Varying a nanobody against a GIY-YIG domain protein

The nanobody covers a surface of strands, helices and loops on its target, a GIY-YIG domain-containing protein from Eubacteriales. The patch brings together residues from the beginning, middle and end of the target chain.

Target sequence: MYYVYILANATNVAIYTGVTRDLVRRVAQHRAHADPASYTARYDITKLVYFEATPSIQSAIAREKQIKSWSRKRKNALVNRRNPGWTDLYPTL

Starting nanobody: QLQLVESGGGLVQAGGSMRLSCAASRNVEYDLMGWHRQAPGKQRELVAKILWEVTNYADSVKGRFTISRDNTKNTVYLQMNSLKVEDTAVYYCAAHNIALKKTYWGQGTQVTVSS

Backbone model:
Amino acid sequence: MYYVYILANATNVAIYTGVTRDLVRRVAQHRAHADPASYTARYDITKLVYFEATPSIQSAIAREKQIKSWSRKRKNALVNRRNPGWTDLYPTL
Amino acid sequence: QLQLVESGGGLVQAGGSMRLSCAASRNVEYDLMGWHRQAPGKQRELVAKILWEVTNYADSVKGRFTISRDNTKNTVYLQMNSLKVEDTAVYYCAAHNIALKKTYWGQGTQVTVSS
Repeated sequence: MYYVYILANATNVAIYTGVTRDLVRRVAQHRAHADPASYTARYDITKLVYFEATPSIQSAIAREKQIKSWSRKRKNALVNRRNPGWTDLYPTL
Repeated sequence: QLQLVESGGGLVQAGGSMRLSCAASRNVEYDLMGWHRQAPGKQRELVAKILWEVTNYADSVKGRFTISRDNTKNTVYLQMNSLKVEDTAVYYCAAHNIALKKTYWGQGTQVTVSS
């Protein structure tokens, strides 16, 4: 199973879209600033606000690219559908 | 307000199978759904939880129990296979609303595994 996910910073101003086979491990790496030079570490983008799953890596990559191409308004609409409070989902995993 | 009603419990022989159901009074698709259990004299413990497509299990039930749901029926299931006497407990359905940080509980259903 592959996951397309969205992280936000504490104020929901900055967001990041990614793909992984292991959602828990990957989000834990972001939260620990495992790559301190990364965009997410620089801007403390660690709150998991959205995810979706697919069995196909090709579909996950295409979906990630699609989401990354959207306006911020469109990305916000995606998050709002499942998580309108923009609450951190990581503690629930 | 959310009401949860568990069903499907009862008596089963060790090695047997049983499926529990939890019917919710509203759509719980976006809630963290879970099954907990409490044996006599013990603390209530998490058995399984599901949020959207992600599941998690207690080590004691991994490979034997499966949590699933049918959002069209507002129902969450616990499939329990290879049951052991140690699985004897009252099983509770829980719904945790993430935005409200509030947990709703059912009244529980008894599962008794005889040797």

On the target, strands supply Y3, Y50, F51 and A53, helices supply R82 and T92, and loops supply T87, L89 and L93. All three binding loops of the nanobody, CDR1 to CDR3, meet this patch. Numbering is sequential along each chain, with no antibody scheme.

Every structure and outcome here is a prediction drawn from a modeled interface, and none is measured. Each design is made from the best so far, called the parent sequence, and its mutations carry forward only if it scores above that parent.

The first design, W52V in CDR2, scores below the parent sequence. The tryptophan lies against target Y50, F51, R82 and L89, whereas the valine variant cannot be placed reliably. Valine is probably too small to span that surface.

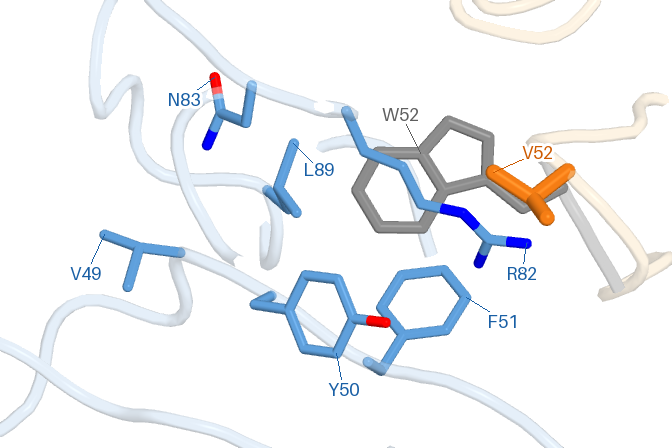
W52V laid onto the parent's pose near target F51, R82 and L89, with the old side chain gray, the new one orange and target residues blue. The close-ups each come from a single predicted structure, whose polar contacts are dashed; the discussion ignores those that don't recur across predictions.

L32N, in CDR1, also scores below the parent. The leucine rests on target T92, and with asparagine the binding arrangement is uncertain. A polar amide may be a poor substitute in this nonpolar contact.

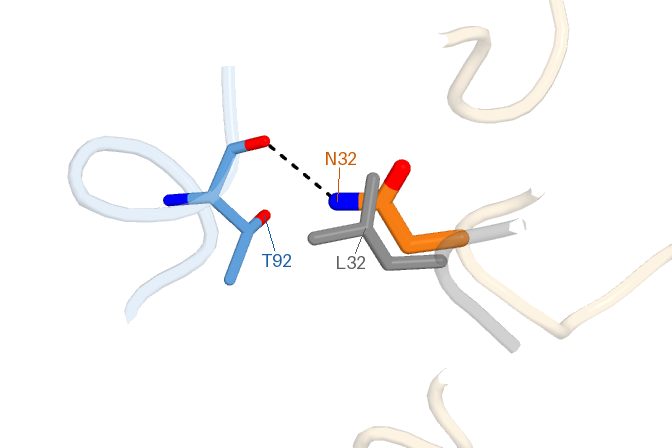
L32N beside target T92.

With W52L, the design scores below the parent. No dependable pose shows what becomes of the contacts with target Y50, F51, R82 and L89. Since leucine is nonpolar too, hydrophobicity alone seems insufficient here.

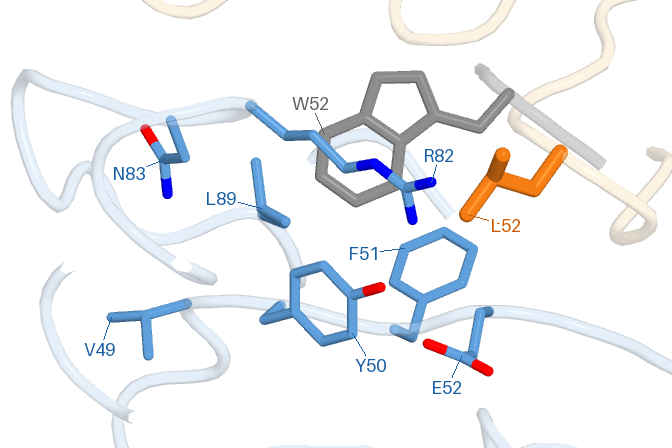
W52L among target Y50, F51, R82 and L89.

L32Y scores below the parent. The model cannot settle on a placement, so tyrosine's fit against target T92 is unknown. Both replacements differ from leucine in shape and add polarity, and either property could matter.

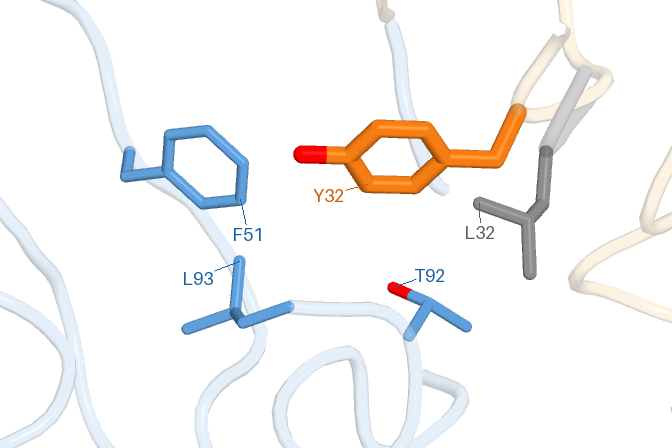
L32Y near target F51, T92 and L93.

Y30L, in CDR1, scores above the parent and is carried forward. Leucine lies against target R82, as tyrosine does. Elsewhere, binder E53 gains a hydrogen bond to the backbone of target A53, while binder W52 loses target Y50. Arginine has a nonpolar stalk beneath its charged tip, and leucine may fit along it more comfortably than a ring.

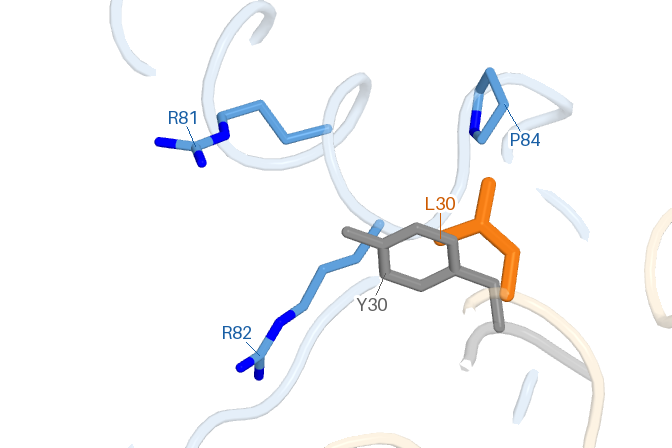
Y30L beside target R81, R82 and P84.

Combining E53D with A99L scores above the parent sequence, so both stay. The shorter aspartate retains the salt bridge to target R82 but gives up the packing and hydrogen bond with target A53. Binder W52 gains a hydrogen bond to the backbone of target R82. In CDR3, alanine only grazes target T87, and leucine only grazes G85 and T87. Neither mutation can be credited separately.

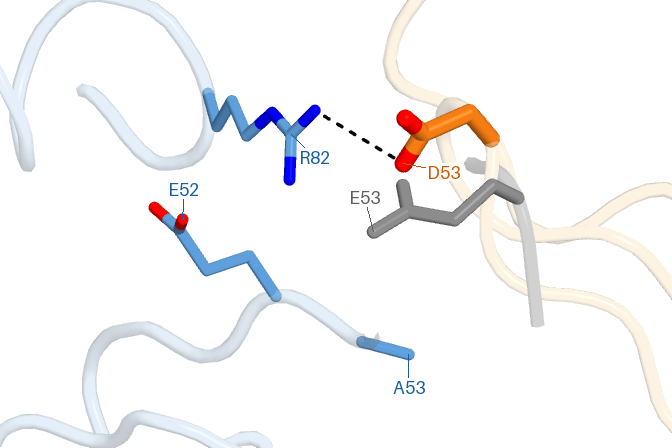
E53D near target E52, A53 and R82.

A design with D31L, W52F and V54L scores far below the parent and has no trustworthy pose. In the parent, binder D31 makes no lasting contact, while V54 meets target F51 and A53. Phenylalanine lacks tryptophan's ring NH, a likely donor to the target R82 backbone, but the three effects cannot be separated.

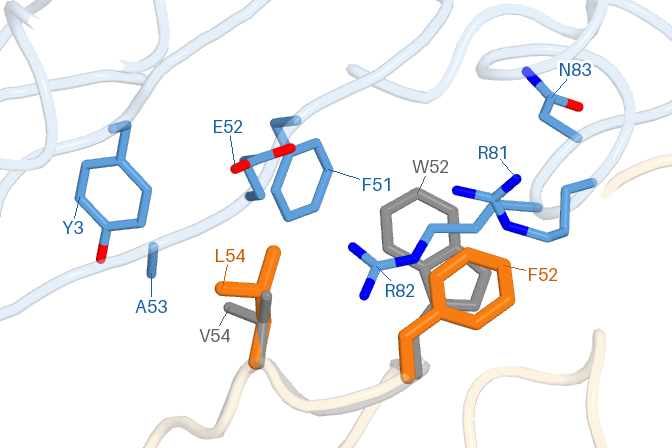
W52F and V54L laid onto the parent's pose near target F51, A53 and R82.

V54L, T55P and N56I together score above the parent and form the new parent sequence. Where valine meets target F51 and A53, leucine reaches Y3, F51 and L93. Binder T55 and N56 have no consistent partners, but the proline brushes target Y3 and the isoleucine settles against L93.

The pose also shifts. Binder K49 gains packing with target L93, binder L51 with target L89, and binder W52 with target Y50. Binder L30 loses target P84, and W52 loses its hydrogen bond to the target backbone. Broader nonpolar coverage plausibly outweighs these losses, though the credit belongs to the group.

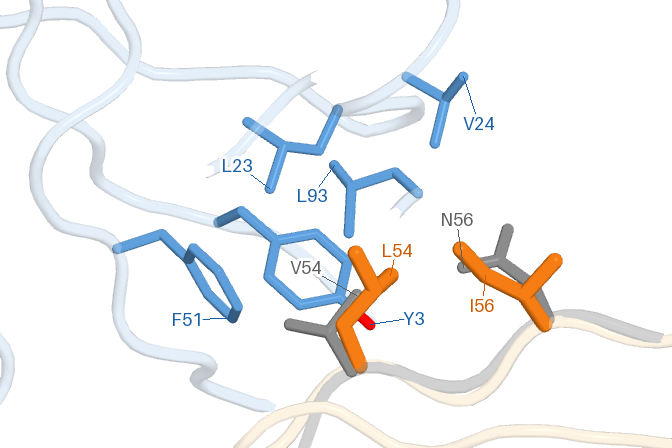
V54L and N56I near target Y3, F51 and L93, with the old binder laid onto the new pose.

L54F scores below this parent. The ring keeps leucine's contacts with target Y3 and F51 but loses L93. The packing just gained by binder K49, L51 and W52 disappears, while the target P84 contact and R82 backbone bond return. The bulkier side chain may push the binder back toward its earlier seating.

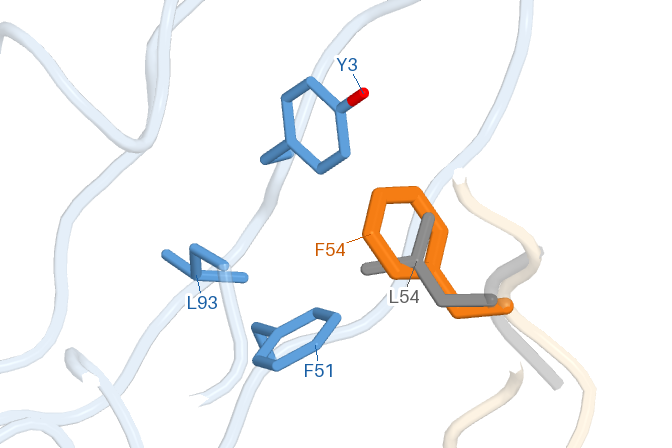
L54F near target Y3, F51 and L93, with the old binder laid onto the new pose.

Pairing L51I with L54E scores far below the parent. The original leucines between them cover target Y3, F51, L89 and L93, and the variant cannot be positioned with confidence. Burying a charge in this greasy patch is probably costly, although isoleucine's different branching may contribute.

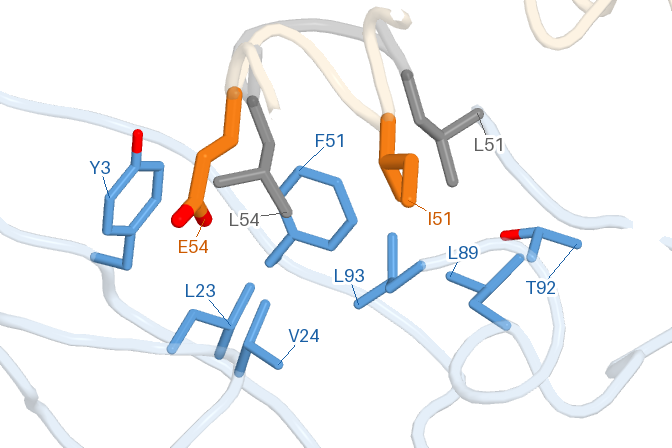
L51I and L54E laid onto the parent's pose near target Y3, F51, L89 and L93.

The combination of L30V, D53P and L99I scores far below the parent, and its pose is unresolved. In the current parent, binder L30 leans on target R82 and L99 skims target G85. Binder D53 pairs with target R82 and also packs against and hydrogen bonds to A53. Proline removes both the charge and the backbone NH and restricts the loop, making it a plausible but unproven cause.

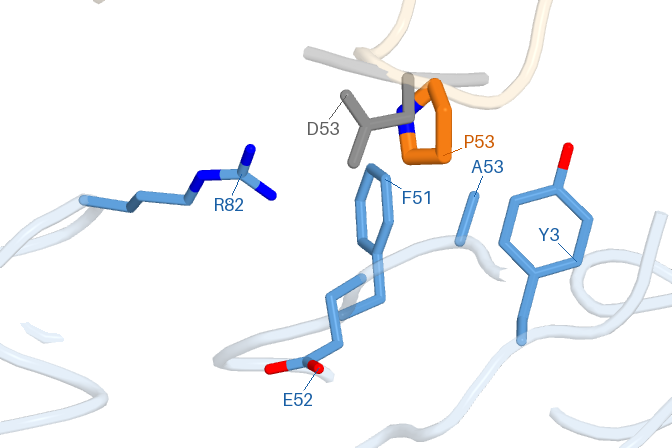
D53P laid onto the parent's pose near target A53 and R82.

With L30N, L51Y and I56L, the design scores far below the parent. The original residues contact target R82, F51 with L89, and L93, respectively. Polarity, bulk and branching change at once, and without a credible pose the contacts cannot identify the cause.

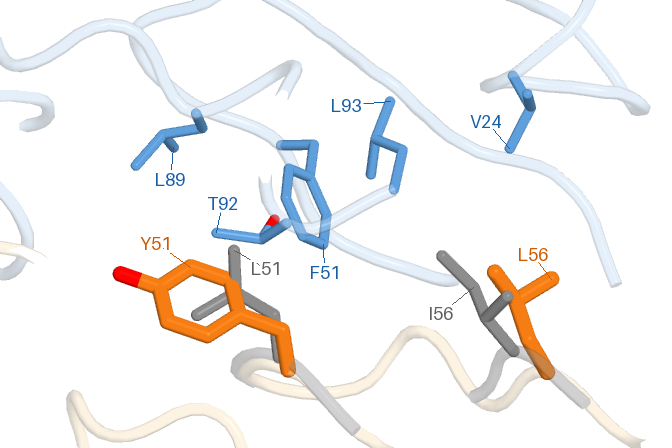
L51Y and I56L near target F51, L89 and L93.

K49S, W52F and D53I jointly score far below the parent, leaving the placement in doubt. Serine is probably too short for lysine's hydrogen bonds to the backbone of target T92 and L93. Phenylalanine offers less surface than tryptophan, and isoleucine cannot form a salt bridge with target R82. Any of these could contribute.

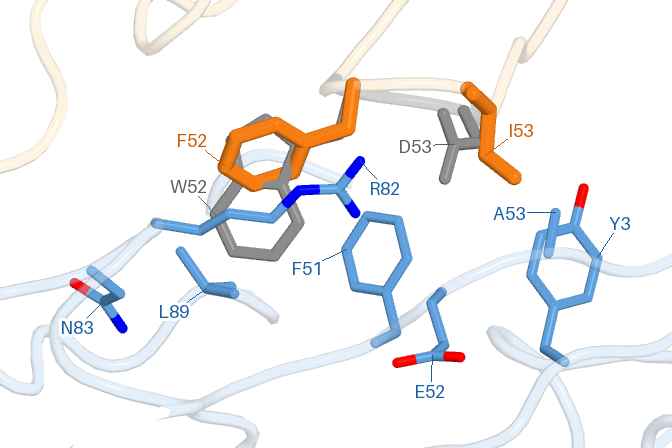
W52F and D53I laid onto the parent's pose near target F51, A53 and R82.

A design carrying W52F and L54V scores far below the parent. Phenylalanine holds target F51, R82 and L89 but loses Y50 and N83, while valine holds F51 but loses Y3 and L93. Binder K49 and L51 lose packing with target L93 and L89, and binder D53 loses its hydrogen bond to target A53. New contacts with target P84 and T92 apparently do not compensate for the smaller side chains.

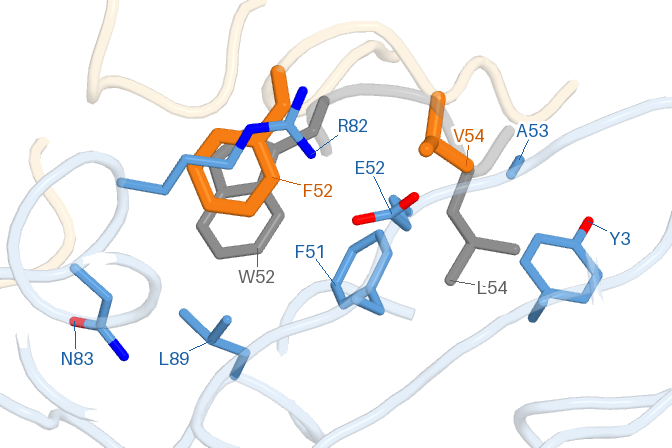
W52F and L54V among target Y3, F51, R82 and L89.

L30G with D53T scores far below the parent. Glycine has no side chain to lay against target R82. Threonine gives up the salt bridge and the hydrogen bond to target A53, making only glancing contact with target Y3 and F51 through A53. Both mutations withdraw support from R82, which may explain the large drop.

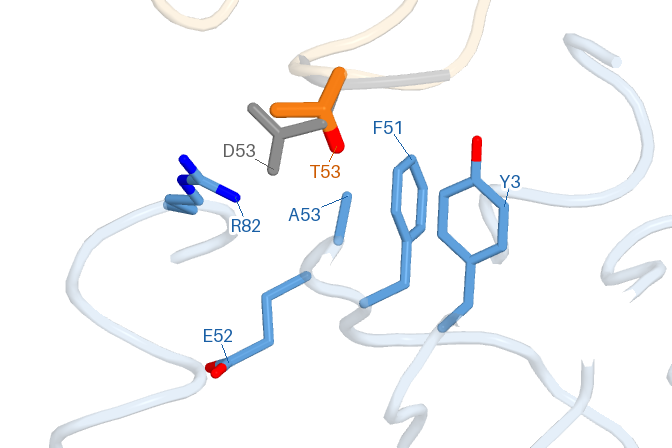
D53T near target F51, E52, A53 and R82.

On its own, W52F scores below the parent. The smaller ring again meets target F51, R82 and L89 but misses Y50 and N83, suggesting that tryptophan's breadth matters. The drop is milder than with L54V added, which supports a separate contribution from binder L54.

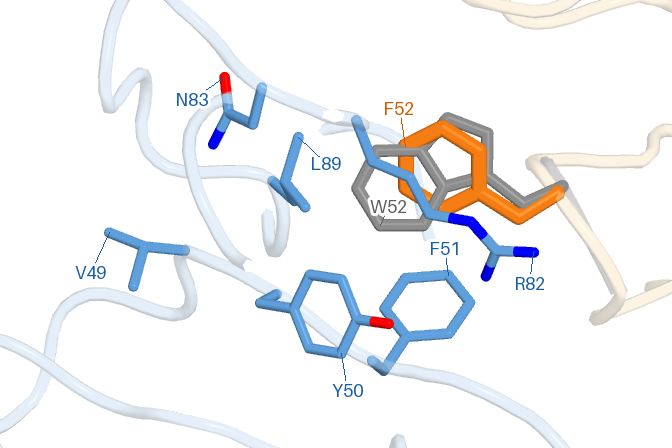
W52F among target Y50, F51, R82, N83 and L89.

I98N, in CDR3, scores below the parent. Isoleucine sits against target T87 and L89, whereas asparagine hydrogen bonds to T87 and the backbone of D88. Polar groups must shed water to form such bonds, so the net gain may be too small to repay the lost packing.

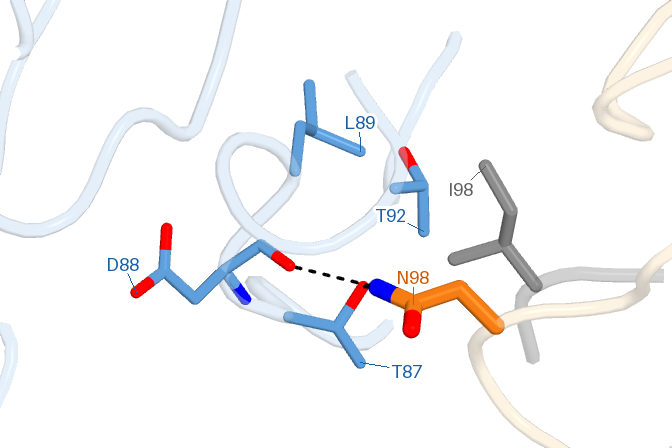
I98N beside target T87, D88 and L89.

Together, L30F and W52F score far below the parent. Binder F30 adds target R81 to leucine's contact with R82, while binder F52 again lacks target Y50 and N83. The drop exceeds that of W52F alone, so a ring at position 30 seems unfavorable, in keeping with Y30L. The contacts do not explain this extra penalty.

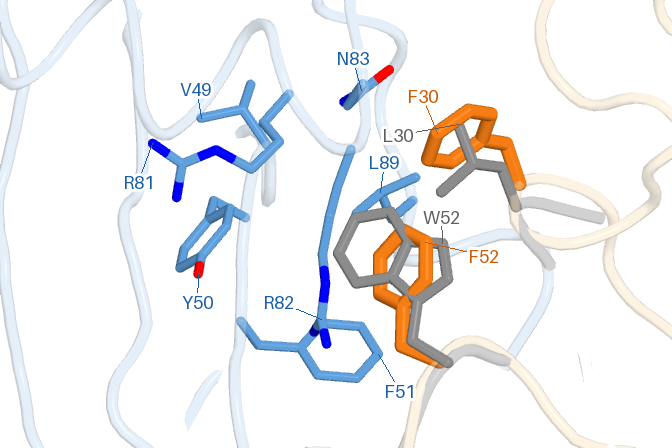
L30F and W52F near target F51, R81, R82 and L89.

The best design overall carries Y30L, E53D, V54L, T55P, N56I and A99L. It scores far above the starting nanobody, and its interface is predicted with confidence.

Final nanobody: QLQLVESGGGLVQAGGSMRLSCAASRNVELDLMGWHRQAPGKQRELVAKILWDLPIYADSVKGRFTISRDNTKNTVYLQMNSLKVEDTAVYYCAAHNILLKKTYWGQGTQVTVSS

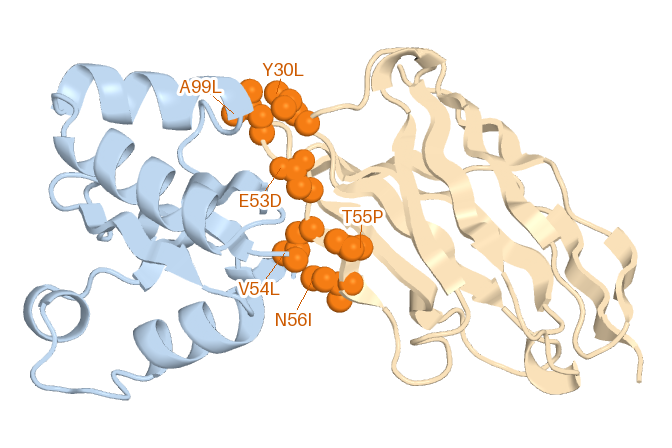
The final complex, with the target pale blue, the binder pale orange and side chains that differ from the start as orange spheres.

The predictions favor a binder whose CDR2 covers the nonpolar patch around target F51, L89 and L93. Binder position 52 wants tryptophan, which outscores valine, leucine and phenylalanine. Position 54 does best with leucine, in the company of L51, P55 and I56, whose individual contributions are untested. The favored polar contacts come from an acid at binder position 53, facing target R82, and from binder K49, reaching the backbone of target T92 and L93.

Around this core, the predictions favor aliphatic side chains: binder L30 against target R82, L32 against target T92, and I98 against target T87 and L89. They argue against aromatic rings at binder positions 30, 32 and 54, smaller residues at 52, and asparagine at 32 or 98, even where it adds hydrogen bonds. A charge at 54 and loss of the acid at 53 also look unfavorable, though that evidence comes only from combined mutations.